The target is an acyl-CoA thioester hydrolase from Deinococcus.

Target sequence: MKLRIPDADVLWADLPDTRRHERTVTVQPGDLDDLHHVNNTVYLAWCEQVAREHALRLGMGTDALTALGAVPVARQHIITYHRPALLGDQVRVRTALTLHAGVRSVRAYALDRVNPGDPEGGVRLAECQTEWVWVDPQSGRPKRAPAPVSAAFGFDG

Starting minibinder sequence: QRKMTIEEVAEWVLKAAAAGDEGYAAAVDKLLEVLRENPGDPEIRARVRQLYKQAEKAYQEARRRQ

The two are predicted to dock like this:
Amino acid sequence: MKLRIPDADVLWADLPDTRRHERTVTVQPGDLDDLHHVNNTVYLAWCEQVAREHALRLGMGTDALTALGAVPVARQHIITYHRPALLGDQVRVRTALTLHAGVRSVRAYALDRVNPGDPEGGVRLAECQTEWVWVDPQSGRPKRAPAPVSAAFGFDG
Amino acid sequence: QRKMTIEEVAEWVLKAAAAGDEGYAAAVDKLLEVLRENPGDPEIRARVRQLYKQAEKAYQEARRRQ
Repeated sequence: MKLRIPDADVLWADLPDTRRHERTVTVQPGDLDDLHHVNNTVYLAWCEQVAREHALRLGMGTDALTALGAVPVARQHIITYHRPALLGDQVRVRTALTLHAGVRSVRAYALDRVNPGDPEGGVRLAECQTEWVWVDPQSGRPKRAPAPVSAAFGFDG
Repeated sequence: QRKMTIEEVAEWVLKAAAAGDEGYAAAVDKLLEVLRENPGDPEIRARVRQLYKQAEKAYQEARRRQ
């Protein structure tokens, strides 16, 4: 099985607003490693931040999910790095829920540099895919996301 | 290893999507693999977009039959 991240751009345009989210961040000095590139782990932190922001926008932050009886736990991240990000770069982080079935959801992420002067659509820096498992917050056992959670993101419950 | 044609992919994807949670997950993975293997092909992109919607529909219809 190949672990290559899909080109989320193809599906992005067809997905409803509830299944996708984006934000742009500016690379800060604290993001850099000793080679003056953004530390590879920071890319994952940006992905997690945009996913959290997406859930909050839909009313499905951690408190709400806990009250509804299911929270997502990351099972696997797959990140492919194409180009480094540098101090002051504008990085657009887009996320999309590409699968929501059973106890699992999958998010795809695209991270693009969108500096002034870059090509239209930006320059691809990295891609990420995360498999989330929904669990009962008390027992930790896998469970299907409750229907209100699924509906908030635009899936049939 | 012989690659499936897009018609073979379509038949397999829709059957897998109707087979439950794991089958549907495998169907979506296959469609995304096809996109990855055919970058920039507008006919493949259009077909995958169609099949992605059809696969979700087949999955939901199969769930309702249970």

All structures here are computer models, and every binding outcome is predicted from them rather than measured.

Problem. Binder Leu32 grazes target Leu11, and binder Tyr59 rests on target Ala101. Is the Leu32Lys/Tyr59Glu mutant predicted to hold on as well as before?

Solution. No, far less well, and it finds no reliable pose. Both mutations put charge beside nonpolar residues, so either could be responsible.

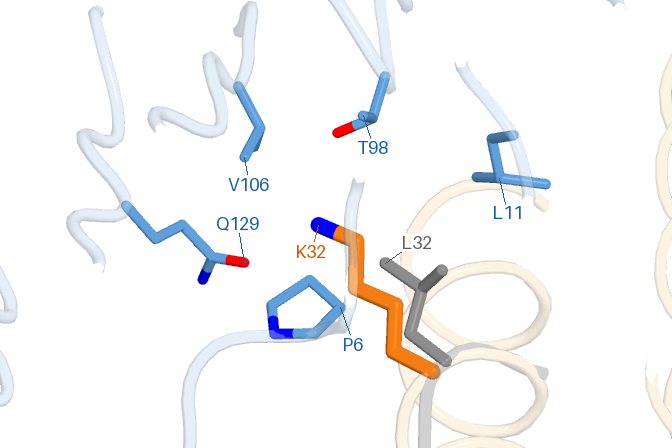
Leu32Lys overlaid on the parent's pose near target Leu11 and Thr98, with the old side chain gray, the new one orange and target residues blue. Here and below, any dashes link polar atoms that lie close in one sampled model; the description keeps to bonds found in a majority of the models.

Problem. Binder Glu22 has no steady contact, while Tyr52 packs against target Leu11 and Leu15 and hydrogen-bonds to the Thr98 backbone. Would Glu22Asp/Tyr52Gly improve predicted binding?

Solution. No, it is a large setback, with no dependable pose. Losing the ring and hydroxyl is the likelier cause, though Asp22 may contribute.

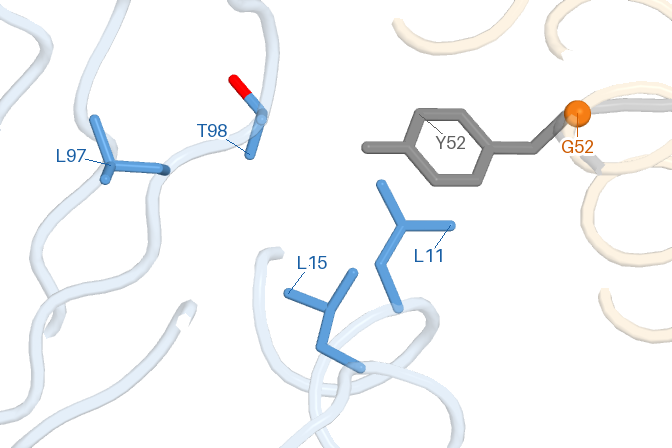
Tyr52Gly overlaid on the parent's pose, beside target Leu11, Leu15 and Thr98.

Problem. Binder Asp21 touches target Ala101 and Gly102 and forms a salt bridge with Arg144. Binder Arg63, also near Arg144, hydrogen-bonds to the target's Gly157 backbone. Does Asp21Gln/Arg63Asn enhance modelled binding?

Solution. No, it greatly reduces it, leaving the pose uncertain. Neutral glutamine cannot form the salt bridge, and asparagine may be too short to reach Gly157.

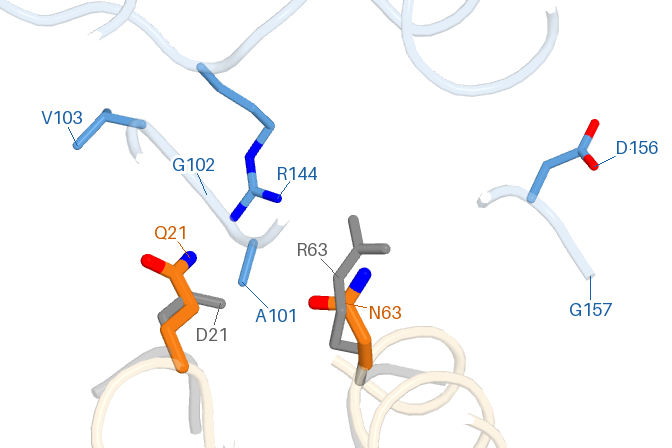
Asp21Gln/Arg63Asn near target Ala101, Arg144 and Gly157.

Problem. Binder Val28 sits against target Leu99, and Gln54 has no regular partner. Does Val28Leu/Gln54Glu reduce predicted affinity?

Solution. Yes, sharply, and no convincing complex forms. The larger leucine may crowd a snug fit, but the mutations are not separated.

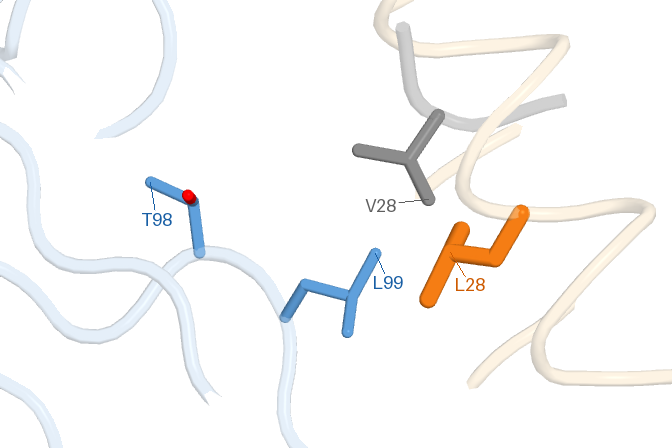
Val28Leu beside target Thr98 and Leu99.

Problem. Binder Leu35 leans on target Val10. Is Leu35Lys expected to strengthen the hold?

Solution. No, it stays roughly where it was. Lysine keeps the Val10 contact and pairs with target Asp7, while binder Arg49 gains packing on target Asp14. The site seems exposed enough to accept a charge without rewarding it. The parent sequence keeps Leu35.

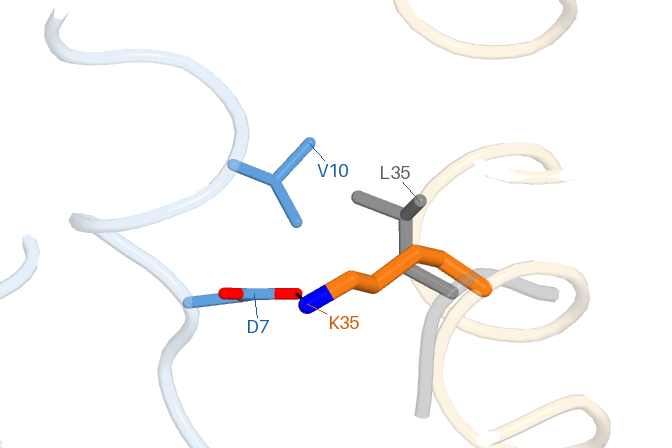
Leu35Lys beside target Asp7 and Val10.

Problem. Binder Asp21 pairs with target Arg144, and Glu56 with target Arg19. Binder Leu32 brushes target Leu11, and Tyr52 contacts target Leu11, Leu15 and Thr98. Is Asp21Arg/Leu32Ser/Tyr52Phe/Glu56Tyr deleterious to predicted binding?

Solution. Yes, severely, with no trustworthy pose. The mutant gives up two acids that faced arginines, a hydrogen-bonding hydroxyl and some nonpolar bulk, so blame cannot be divided.

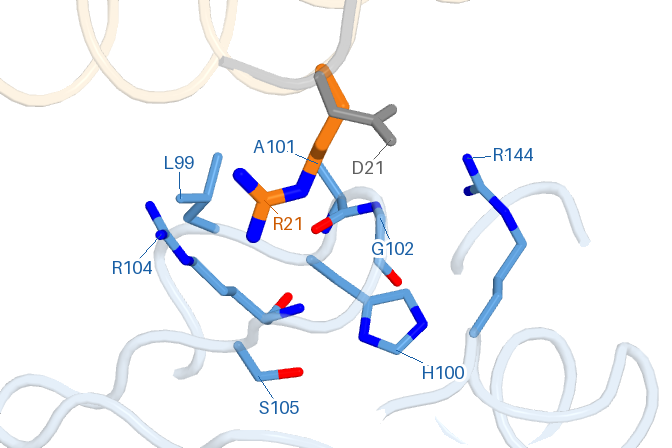
Asp21Arg overlaid on the parent's pose, near target Ala101, Arg104 and Arg144.

Problem. Binder Asp29 makes no lasting contact. Binder Arg36 touches target Arg4 and shares a backbone hydrogen bond with it, bringing like charges close. Does Asp29Gln/Arg36His hold on as well in the model?

Solution. Yes, and even better, so it becomes the parent sequence. His36 still touches Arg4, without the hydrogen bond, and Gln29 has no steady partner. Binder Arg49 shifts its packing from target Val10 to Asp14. Relief of repulsion is plausible, though neither mutation is tested alone.

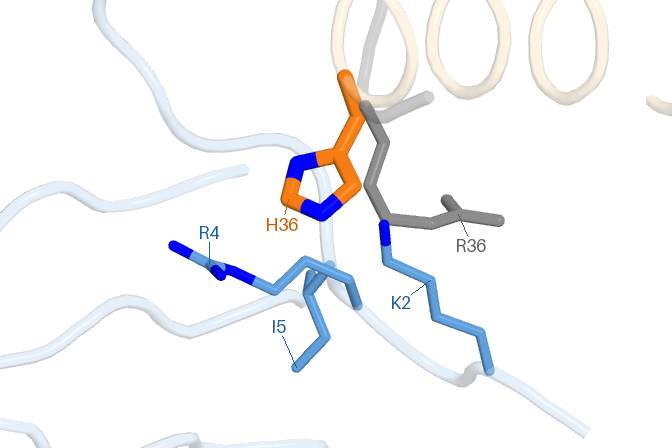
Arg36His near target Lys2, Arg4 and Ile5.

Problem. Binder Asp21 pairs with target Arg144, and Arg63 reaches the target's Gly157 backbone. Would Asp21Tyr/Arg63His be a predicted improvement?

Solution. No, it is a major setback, with no settled pose. As with glutamine and arginine at 21, losing the acid is a likely cause, although another mutation again accompanies it.

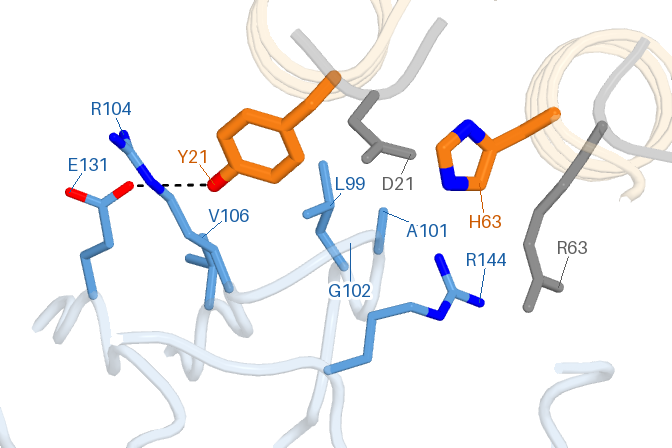
Asp21Tyr/Arg63His near target Ala101, Arg104 and Arg144.

Problem. Binder Gln60 lies against target Asp156. Does Gln60Asn enhance predicted binding?

Solution. Yes, and it joins the parent sequence. Asparagine keeps the contact and adds a hydrogen bond to Asp156, probably because the shorter side chain places its amide better.

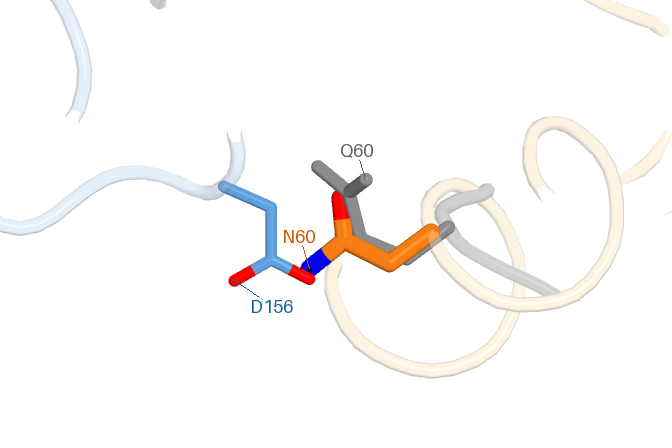
Gln60Asn beside target Asp156.

Problem. Binder Lys57, in the third helix, has no stable contact with the target. Does Lys57Arg reduce computed affinity?

Solution. Yes, greatly. Arg57 has no partner either, and binder Tyr52 gains packing on target Thr98. However, binder Asp21 loses target Gly102 and Arg144, and binder Glu22 loses a salt bridge that the parent sequence makes with target Arg104. Those losses may account for the drop, but the contacts do not show how this mutation causes them.

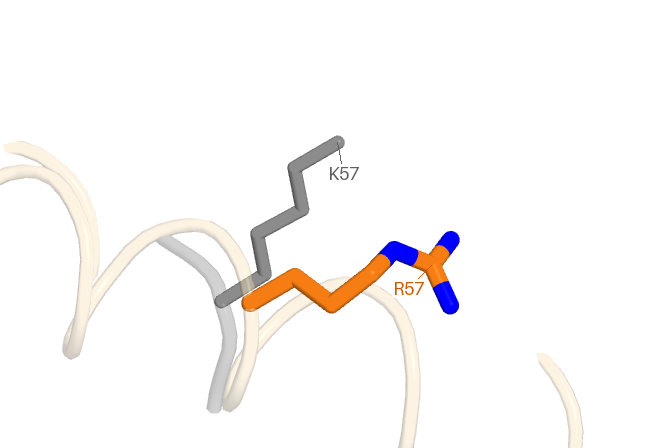
Lys57Arg, with no target residue close enough to draw.

Problem. Binder Pro42, at the start of the third helix, lies away from the target. Is Pro42Glu predicted to strengthen the hold?

Solution. No, it gets much weaker. Glu42 makes no steady contact, and the same interactions of binder Asp21 and Glu22 disappear. Proline may help position the helix, though that is conjecture.

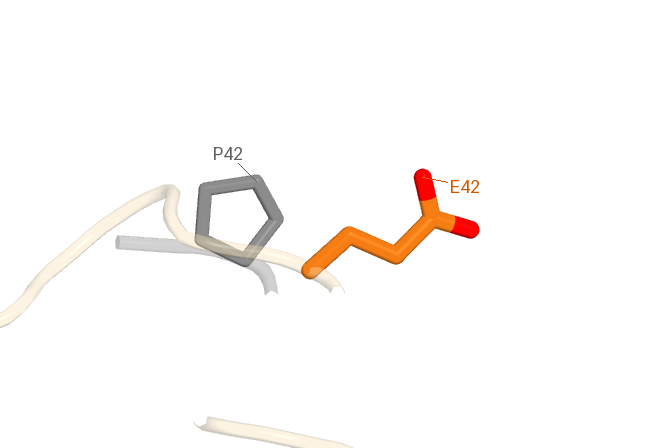
Pro42Glu, with no target residue within drawing range.

Problem. Binder Glu33 has shown no steady contact, while Tyr52 lies against target Leu11 and Leu15 and bonds to the Thr98 backbone. Is Glu33Asp/Tyr52Gln deleterious in the model?

Solution. Yes, strongly, and the pose becomes unreliable. Glycine, phenylalanine and glutamine at 52 each lack tyrosine's ring, hydroxyl or both, suggesting that the two work together. None is tested alone, however.

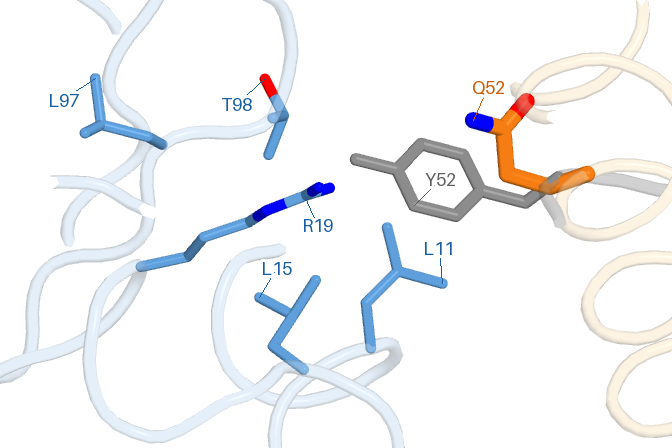
Tyr52Gln overlaid on the parent's pose, near target Leu11, Leu15 and Thr98.

Problem. Binder Ala18, Ala26 and Ala27 have no regular target partners, and Leu35 touches target Val10. Is Ala18Glu/Ala26Glu/Ala27Gly/Leu35Ala expected to hold on as well as before?

Solution. Yes, and better still, so all four mutations are carried forward. Ala35 retains Val10, Glu26 just grazes target Arg4, and Glu18 and Gly27 make no steady contact. Binder Gln29 now meets target Arg4, binder Arg45 pairs with target Asp7, and binder Arg49 moves its packing back to Val10. The helices may seat more comfortably, but no single mutation can take the credit.

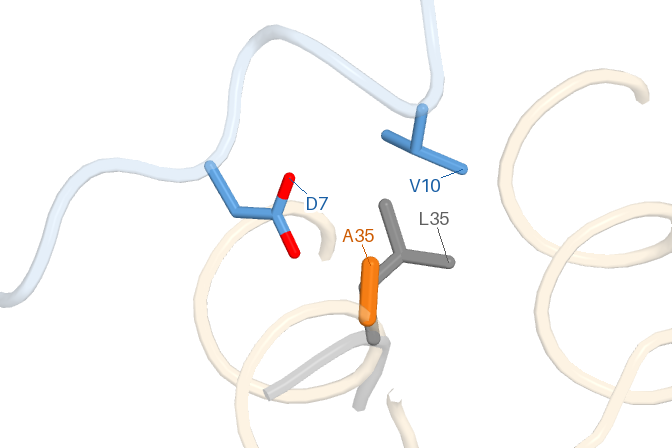
Leu35Ala beside target Asp7 and Val10.

Problem. Binder Glu22, Lys53 and Glu56 form salt bridges with target Arg104, Asp14 and Arg19, respectively, and binder Ala35 touches target Val10. Would Glu22Met/Ala35Asn/Lys53Tyr/Glu56Lys improve modelled binding?

Solution. No, it is a heavy setback, without a credible pose. Removing three charge pairs and placing lysine opposite Arg19 probably outweighs any effect of Asn35.

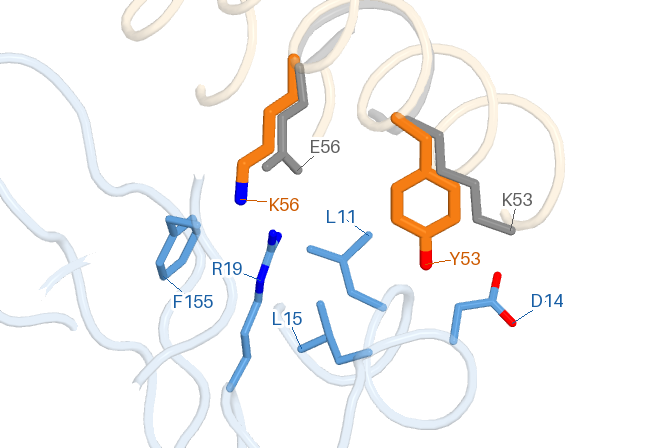
Lys53Tyr/Glu56Lys overlaid on the parent's pose, near target Asp14 and Arg19.

Problem. In the current parent sequence, binder Glu33 forms a salt bridge with target Arg4. Does Glu33Tyr enhance predicted binding?

Solution. No, it is about the same, and Glu33 stays. Tyrosine lies against Arg4, so ring packing may make up for the lost charge pair.

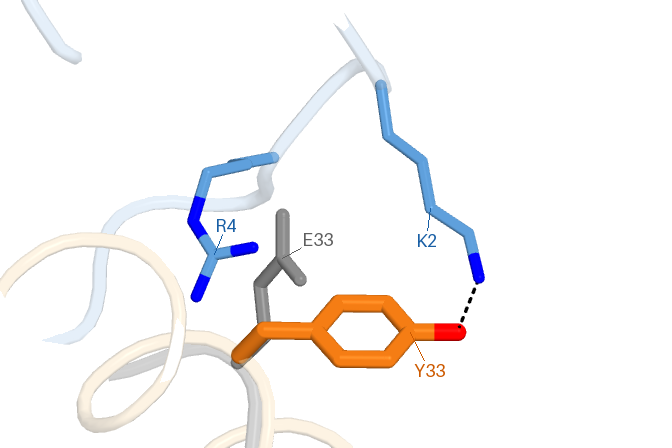
Glu33Tyr near target Lys2 and Arg4.

Problem. Neither binder Glu7 nor Gln54 touches the target consistently. Does Glu7Asp/Gln54Glu reduce expected affinity?

Solution. No, it leaves it much as it is, and the parent sequence stands. Neither new residue finds a partner. This tolerance of Glu54 points to Val28Leu as the earlier culprit, although the background has since changed.

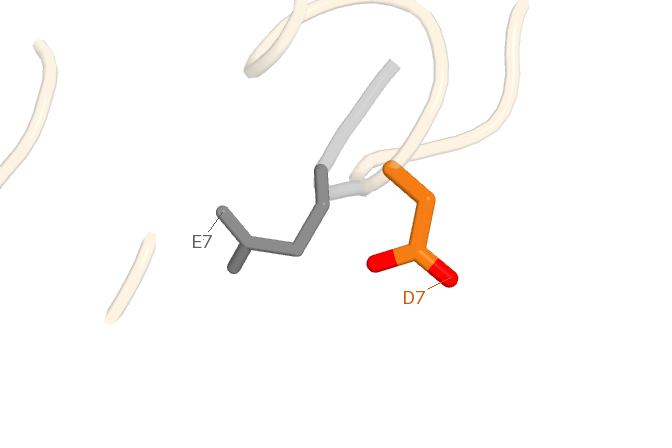
Glu7Asp, with no target residue near enough to show.

Problem. Binder Ala46 has no steady target contact. Does Ala46Glu strengthen the predicted hold?

Solution. No, it barely moves, and Ala46 is kept. Glu46 finds no partner, probably facing solvent. Binder Arg49 gains a hydrogen bond to the target's Val10 backbone, without evident benefit.

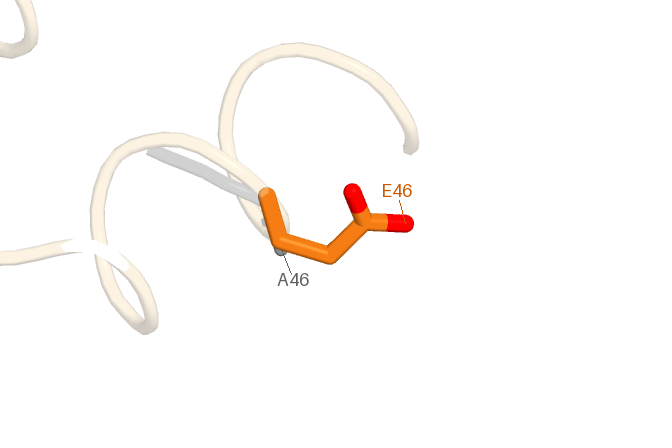
Ala46Glu, with no target residue in range.

The best design carries Ala18Glu/Ala26Glu/Ala27Gly/Asp29Gln/Leu35Ala/Arg36His/Gln60Asn. It has a confidently modelled interface and is predicted to bind far better than the start.

Final sequence: QRKMTIEEVAEWVLKAAEAGDEGYAEGVQKLLEVAHENPGDPEIRARVRQLYKQAEKAYNEARRRQ

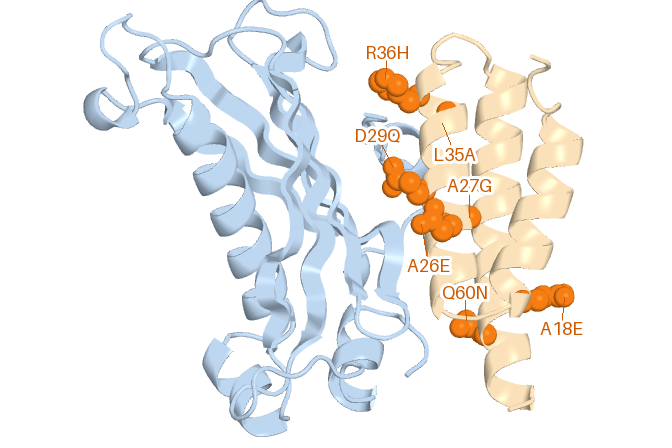
The final complex, with the target pale blue, the binder pale orange and side chains that differ from the start as orange spheres.

The predictions favor a nonpolar core on the binder's second and third helices. Binder Tyr24, Ala25 and Val28 cover target Leu99, Tyr24 and Tyr59 meet target Ala101, and Leu32 and Tyr52 pack on target Leu11 and Thr98. Position 52 appears to need tyrosine, for both its ring and its backbone hydrogen bond. Alanine suffices at 35, against target Val10.

Around this core, the models favor complementary charges: acids at binder 21, 22 and 56 for target Arg144, Arg104 and Arg19, and bases at binder 45, 49 and 53 for target Asp7 and Asp14. Near target Arg4, they favor Gln29 and His36 together, and accept glutamate or tyrosine at 33. Beside target Asp156 they prefer asparagine at 60, although its hydrogen bond is absent from the final model, where binder Arg64 pairs with that aspartate. Binder Arg63 supplies a hydrogen bond to the target's Gly157 backbone.

The predictions argue against charging the core, enlarging Val28 or removing the acids at 21, 22 and 56, though this evidence comes from combined mutations. They also warn against assuming that positions outside the interface are free to change, since Lys57Arg and Pro42Glu each greatly weaken modelled binding on their own.